Mutations in a nanobody directed at a MarR family regulator

The nanobody covers a mostly helical surface, with both nonpolar and charged side chains, on a MarR family transcriptional regulator from Actinomycetes. All structures, and all gains or losses in binding, are computed rather than measured.

Target sequence: MGIVTALVRSTFLVNAVYSESAREHGITMPQGQLLCVLMGRPYGMTELGAVLRLAKSSLTGLVDRTERNGLVRREPDPRDTRAVLVALTPEGKRLAGEFYAETCRRIEQLPAGLDAADRDRLADLLGRVVTDNEVPPVFLDR

Starting nanobody: EVQLVESGGGVVQPGGSLRLSCVASRITFSGRFVAWYRQTPGNQRDWLATILNNDFTMYADSVKGRFTVSRDNAKNTVYLQMNSLRPEDTALYYCRDLTGNYWGQGTLVTVSS

This is the structural model for those sequences.
């Protein structure tokens, strides 16, 4: 299997885990991604769209649905009252933490057939690719 | 085997304070998601607070401003500082390593009027 096929199929693999974990927590995969980004801090709509790589209308719909589910809310930016931030609600914080941790556990099991040296090398090589392509921080690690 | 052991529970009067400790063995809390829950008889466990791998913290509204979660990596310990305790805070308190999905055995807190 060549590098192109390996990368493309890896996205399907990771997305399947994300989607299954999200479904079991009563949310969609895009909602799960939104919650995970917001775990670190509130975001303005423009910045959130850039991080999630979503057009404005798609992001607005996603935030609206997630707010209706009681998981996020819009609030004034304390540093600029004309600006609006999207933030987790208390229920959103609980669900995001549990969903993120479960998703991490499932993803960690995917390379179980590799020994420790190969897992470390794979993580290093993929990390270099991610960094070189300036992928936004869509999954908390630090 | 991985063990989480809570301690610091006890009986306290309303308005009092307690500090709970959760000590881990066979895992290192550094870089992990750790949360506190509580449970009253006949009810599900209620989430209280989470400390993220970067030490950012999140709280349920019922405890925000009264409870503080913190981590001491040198002691492999997560704390829950509980201030301004109320009778409704009476419960069995659990820590949970969300990263590995491990639970402690719980420590009892009783707030008596």
């Amino acid at each position: 299997m060549g590098i192109v096929t390996a990368l493309v199929r890896s996205t399907f693999l990771v997305n399947a885990v994300y989607s299954e974990s999200a479904r079991e927590h009563g949310i969609t995969m895009p909602q799960g991604q939104l919650l995970c980004v917001l775990m670190g801090r509130p975001y303005g709509m423009t910045e959130l769209g850039a991080v999630l790589r979503l057009a404005k209308s798609s992001l607005t719909g996603l935030v609206d649905r997630t707010e209706r589910n009681g998981l996020v809310r819009r609030e004034p930016d304390p540093r600029d009252t004309r600006a609006v931030l999207v933030a987790l609600t208390p229920e959103g914080k609980r669900l995001a933490g549990e969903f993120y941790a479960e998703t991490c556990r499932r993803i960690e099991q995917l390379p179980a057939g590799l020994d420790a040296a190969d897992r470390d090398r794979l993580a290093d090589l993929l990390g270099r690719v991610v960094t070189d392509n300036e992928v936004p921080p869509v999954f908390l690690d630090r | 085997e991985v063990q989480l052991v809570e301690s610091g529970g006890g009986v306290v009067q309303p308005g009092g304070s307690l500090r709970l400790s959760c000590v881990a063995s066979r895992i290192t809390f550094s870089g992990r998601f750790v949360a506190w829950y509580r449970q009253t008889p006949g009810n599900q466990r209620d989430w209280l607070a989470t400390i993220l791998n970067n030490d950012f913290t999140m709280y349920a509204d019922s405890v925000k401003g009264r409870f503080t979660v913190s981590r001491d990596n040198a002691k492999n310990t997560v704390y829950l500082q509980m201030n301004s305790l109320r009778p409704e805070d009476t419960a069995l308190y659990y820590c949970r390593d969300l990263t590995g999905n491990y639970w402690g055995q719980g420590t009892l807190v009783t707030v008596s009027s």

Residues are numbered sequentially along each chain, not by an antibody scheme. Every mutation is in the binder, and each round is built on and compared with the running best.

Round 1 introduces L52P/N53D/F56G/T99F. Binder L52 in CDR2 rests on target M39, while the other three only graze the target. The predicted effect is negative, so the starting design stays. No reliable pose emerges; proline and glycine may disturb CDR2, but no single mutation can be blamed.

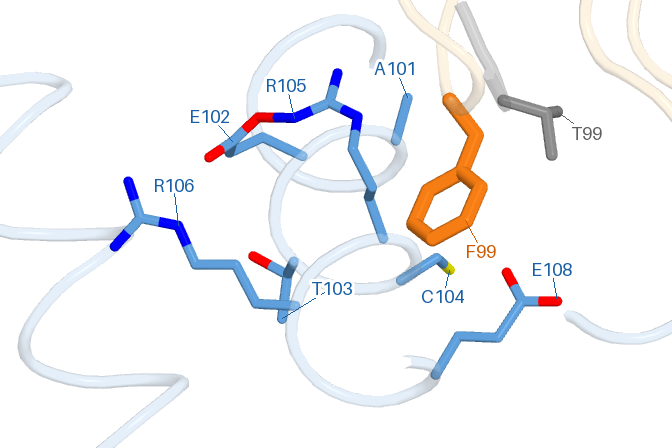
T99F overlaid on the earlier pose, with the old side chain gray, the new one orange and target residues, including A101, C104 and R105, blue. Here and below, any dashes link polar atoms that lie close in one sampled model; the text counts only contacts that most of the models share.

Round 2 tests R96M in CDR3, where the arginine forms a salt bridge with target E98. The mutation is predicted to diminish binding and is dropped. The variant cannot be placed with confidence, plausibly because neutral methionine leaves the glutamate without its charged partner.

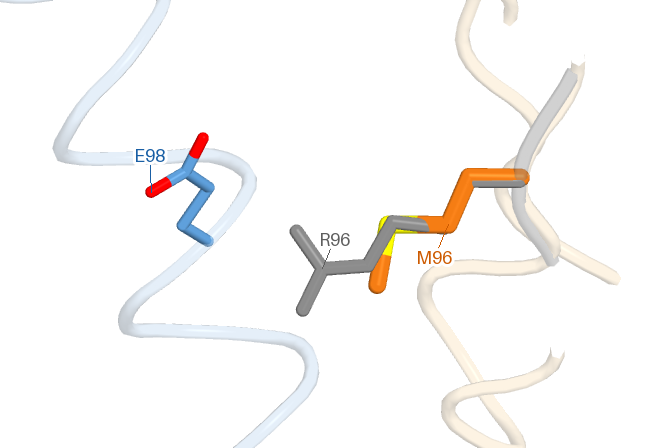
R96M overlaid on the earlier pose, beside target E98.

Round 3 makes T99M, at a CDR3 threonine that brushes target A101 and R105. This is predicted to boost binding greatly, and the variant becomes the running best. Methionine lies against target A101, C104 and R105, suggesting that its longer, flexible side chain covers helix surface that threonine cannot reach. Elsewhere, binder F33 trades target M39 for C104, while binder F56 and M58 gain target G40 and M39, respectively.

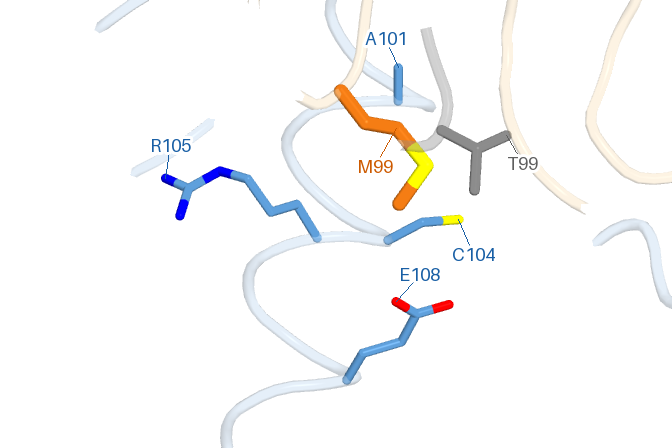
T99M with target A101, C104, R105 and E108.

Round 4 tries M58F in CDR2, where methionine touches target M39 and K93. Predicted binding diminishes, and methionine stays. The ring keeps both partners and adds target L88, so the contacts alone do not explain the loss.

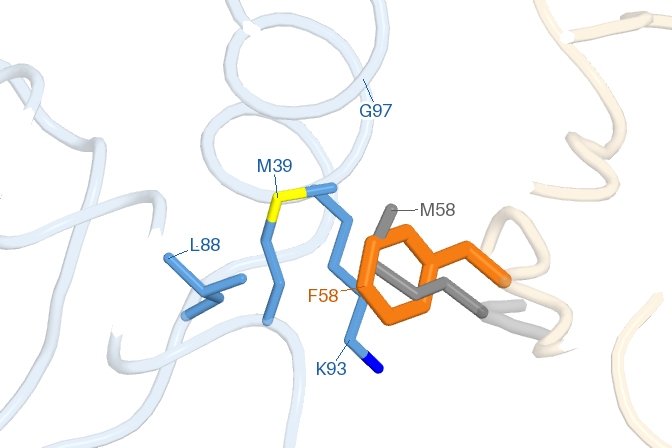
M58F with target M39, L88, K93 and G97.

Round 5 alters CDR2 with L52I/N54S/D55N/F56I. Binder L52, N54 and F56 contact target M39, R142 and G40, respectively, and binder D55 skims target R142. The predicted effect is strongly negative, and the set is discarded. There is no dependable pose, though two isoleucines, which branch near the backbone, may fit this loop poorly.

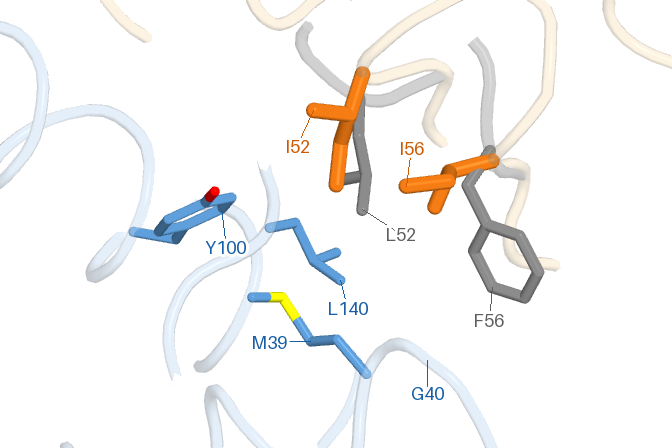
L52I and F56I overlaid on the earlier pose, near target M39, G40, Y100 and L140.

Round 6 combines F33L/N53L/N54Q/M58W. Binder F33 in CDR1 sits against target Y100, A101 and C104, whereas binder N53 makes only glancing contacts. Binder N54 meets target R142, and binder M58 meets target M39 and K93. Together the mutations are predicted to diminish binding sharply, and none is kept. The pose is uncertain; crowding by the bulky tryptophan is one possible cause.

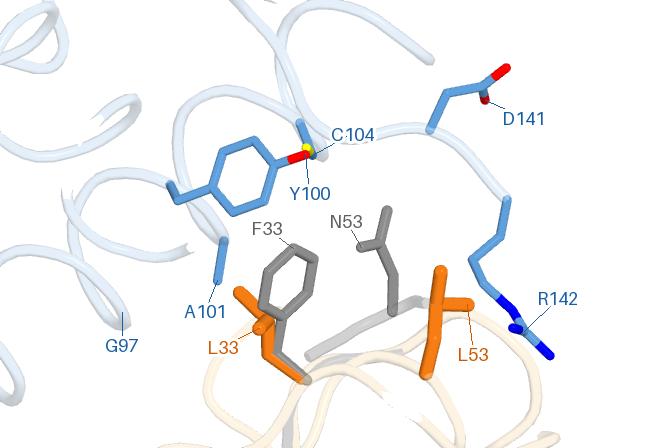
F33L and N53L overlaid on the earlier pose, near target Y100, A101, C104 and R142.

Round 7 makes F29I, at a CDR1 position with no persistent target contact. The predicted effect is positive, and F29I joins T99M in the running best. Isoleucine has no stable contact either, so any benefit is presumably indirect, perhaps through the shape of the loop.

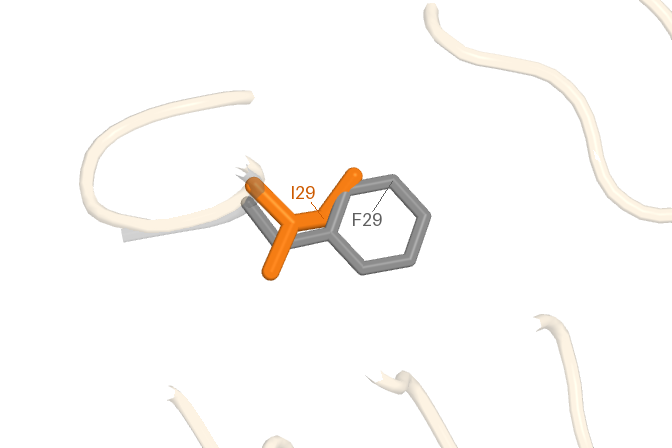
F29I, with no target residue close enough to be drawn.

Round 8 returns to M58F, now alongside F29I, with the methionine still against target M39 and K93. Predicted binding diminishes steeply, and the mutation is set aside. This time no trustworthy pose results, which hints that the ring's fit depends on the rest of the binder.

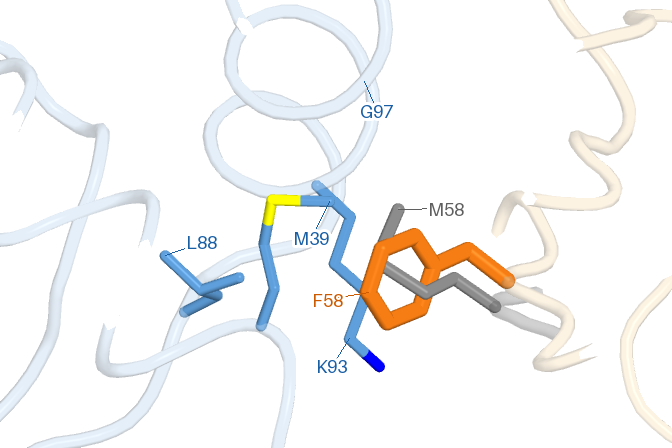
M58F near target M39, L88, K93 and G97.

Round 9 applies R32Q/F33V/F56I/M58F. Binder R32 has no lasting target contact, and binder F33 lies on target Y100, A101 and C104. Binder F56 touches target G40, and binder M58 touches target M39 and K93. The combination is predicted to boost binding, and all four mutations enter the running best.

Binder Q32 still lacks a steady partner, V33 retains target Y100 and A101, I56 shifts to target L140, and F58 holds target M39 and K93. Binder N53 now presses against target Y100 and hydrogen-bonds to it. In the binder's framework, Y37 loses its hydrogen bond to target E98, and W47 leaves target P90 and K93. The smaller valine may let CDR2 settle differently and accommodate F58, but the individual contributions cannot be separated.

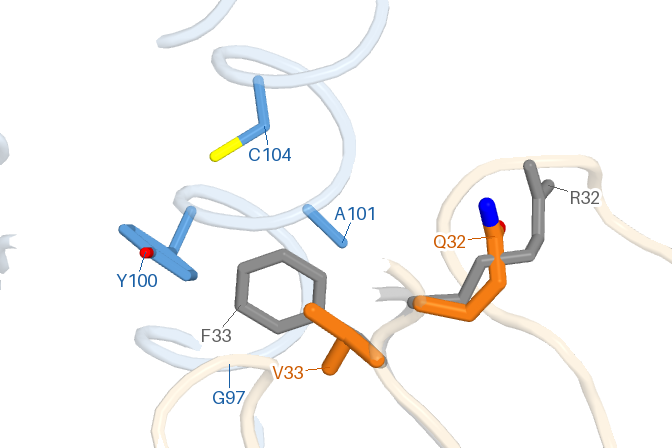
F33V and R32Q with target G97, Y100, A101 and C104.

Round 10 tests N53G/N54Y/F58A/R96E. In that order, the original residues supply the hydrogen bond to target Y100, contact with target R142, packing against target M39 and K93, and the salt bridge to target E98. A large negative effect is predicted, leaving the running best in place. No confident model forms; likely causes include lost side-chain contacts and a negative charge facing the target glutamate.

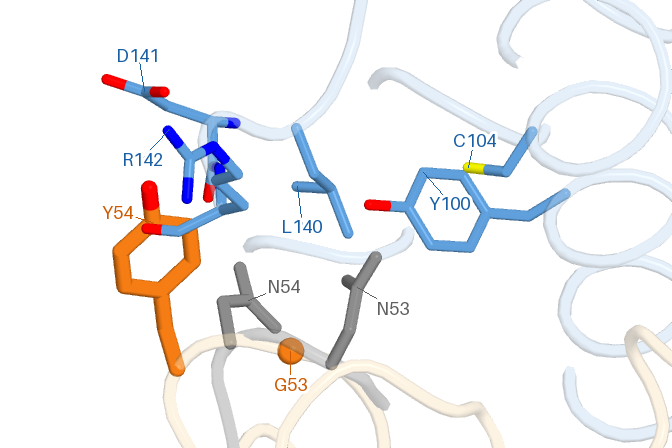
N54Y and N53G overlaid on the earlier pose, near target Y100, L140, D141 and R142.

Round 11 introduces L52S/N53K/N54F/F58A. Binder L52 and F58 share target M39, the latter also reaching target K93, while the asparagines engage target Y100 and R142. The set is predicted to diminish binding greatly and is not retained. Its placement is unresolved, but serine and alanine would probably leave the target methionine poorly covered.

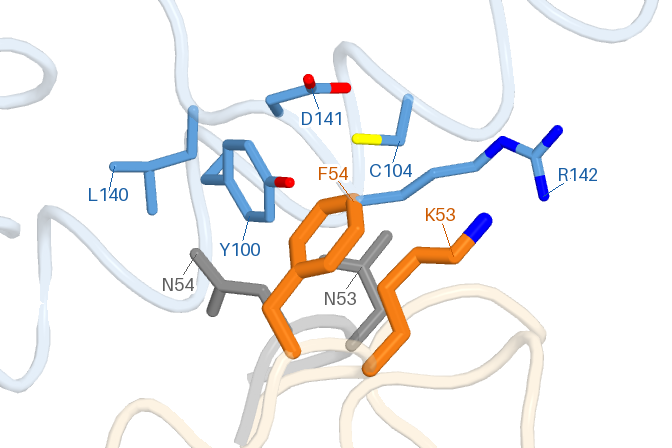
N53K and N54F overlaid on the earlier pose, near target Y100, D141 and R142.

Round 12 makes F58T alone, replacing the ring that rests on target M39 and K93. The predicted effect is strongly negative, so phenylalanine remains. No reliable pose is found, and threonine may be too short and polar to span the methionine and the lysine's hydrocarbon stem.

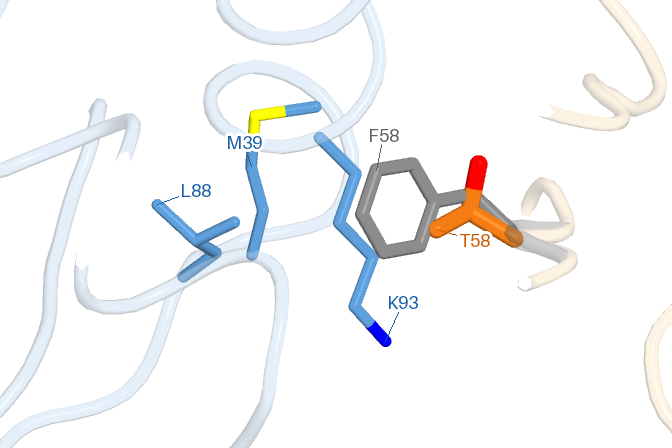
F58T overlaid on the earlier pose, beside target M39, L88 and K93.

Round 13 tries N54D, at the asparagine lying against target R142. Predicted binding diminishes sharply, and the mutation is dropped. Aspartate might be expected to pair with arginine, but no dependable pose shows this. Repulsion from nearby target D141, or the cost of burying a charge, could outweigh the attraction.

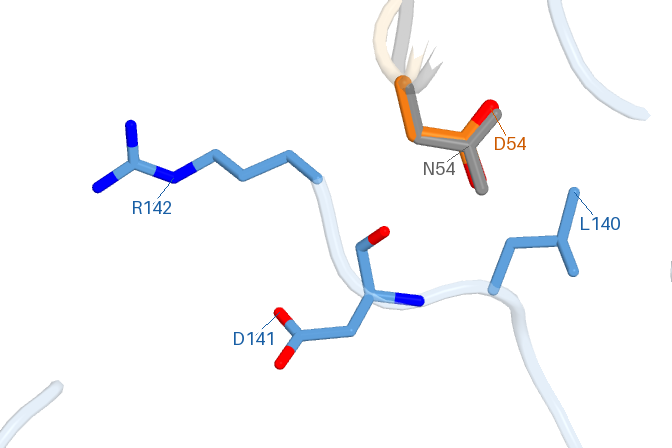
N54D overlaid on the earlier pose, beside target L140, D141 and R142.

Round 14 tests F58N, again at the contact with target M39 and K93. It is predicted to diminish binding heavily, and the running best stands. The pose is uncertain, but a small polar amide seems a poor substitute for nonpolar packing, as with threonine.

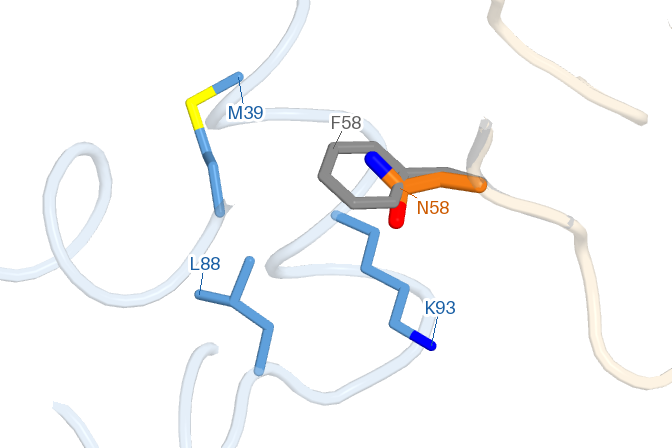
F58N overlaid on the earlier pose, beside target M39, L88 and K93.

Round 15 makes F58L, exchanging the same ring on target M39 and K93 for leucine. The predicted effect is about neutral, and phenylalanine is retained. Leucine keeps both contacts, and binder W47 regains target K93. In this background, the position appears to need hydrophobic bulk rather than aromaticity.

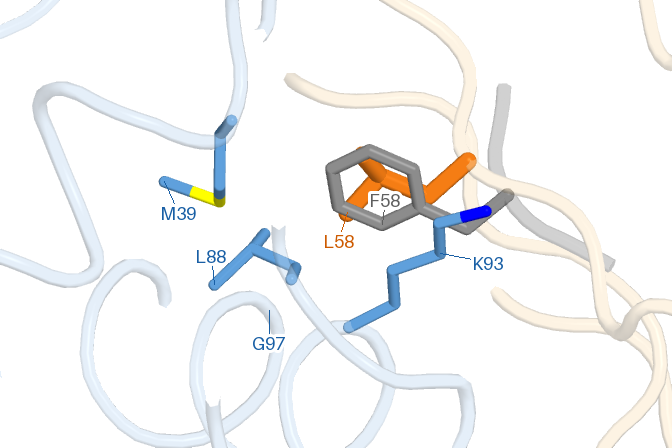
F58L with target M39, L88, K93 and G97.

Round 16 introduces L98F in CDR3, where leucine sits against target E98 and A101. A strongly negative effect is predicted, and leucine stays. The variant has no well-defined pose; the larger, rigid ring may crowd the helix and disturb the neighbouring salt bridge.

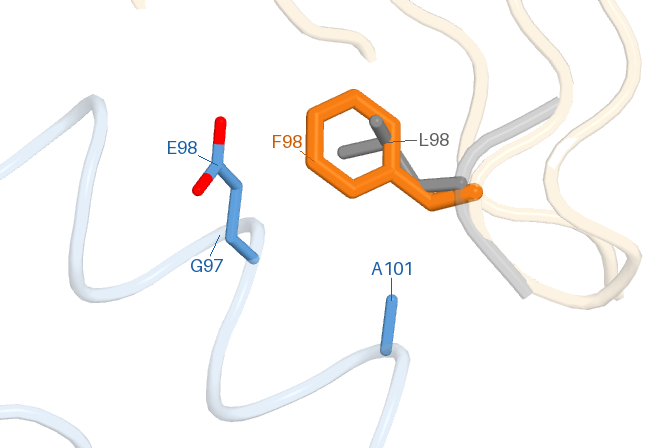
L98F overlaid on the earlier pose, beside target G97, E98 and A101.

The overall best is the round 9 design, carrying F29I/R32Q/F33V/F56I/M58F/T99M. Its interface is modelled with confidence, and it is predicted to bind far better than the starting nanobody.

Final nanobody: EVQLVESGGGVVQPGGSLRLSCVASRITISGQVVAWYRQTPGNQRDWLATILNNDITFYADSVKGRFTVSRDNAKNTVYLQMNSLRPEDTALYYCRDLMGNYWGQGTLVTVSS

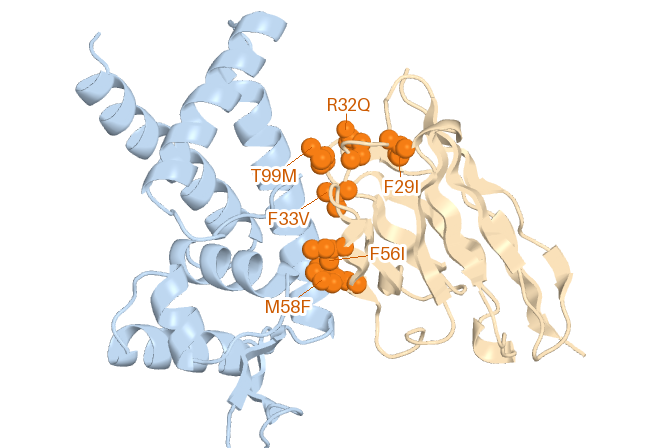
The whole final complex, with the target pale blue, the binder pale orange and side chains that differ from the start as orange spheres.

Against this target, the predictions favor nonpolar packing around a preserved salt bridge. In the binder's CDR3, that means positively charged R96 opposite target E98, leucine at 98, and a long, flexible methionine at 99 over target A101 and C104, the clearest single gain. In CDR2, they favor covering target M39 with L52 and a sizeable hydrophobic residue at 58: methionine in the earlier backgrounds, phenylalanine or leucine in the final one. Binder N53 and N54 provide neutral polar partners for target Y100 and R142. Binder V33 and I56 are supported only as part of a combination, while I29 appears to help indirectly. The predictions argue against removing the charge at binder position 96, placing phenylalanine at 98, aspartate at 54 or a small polar residue at 58, and replacing several of residues 52 to 55 at once.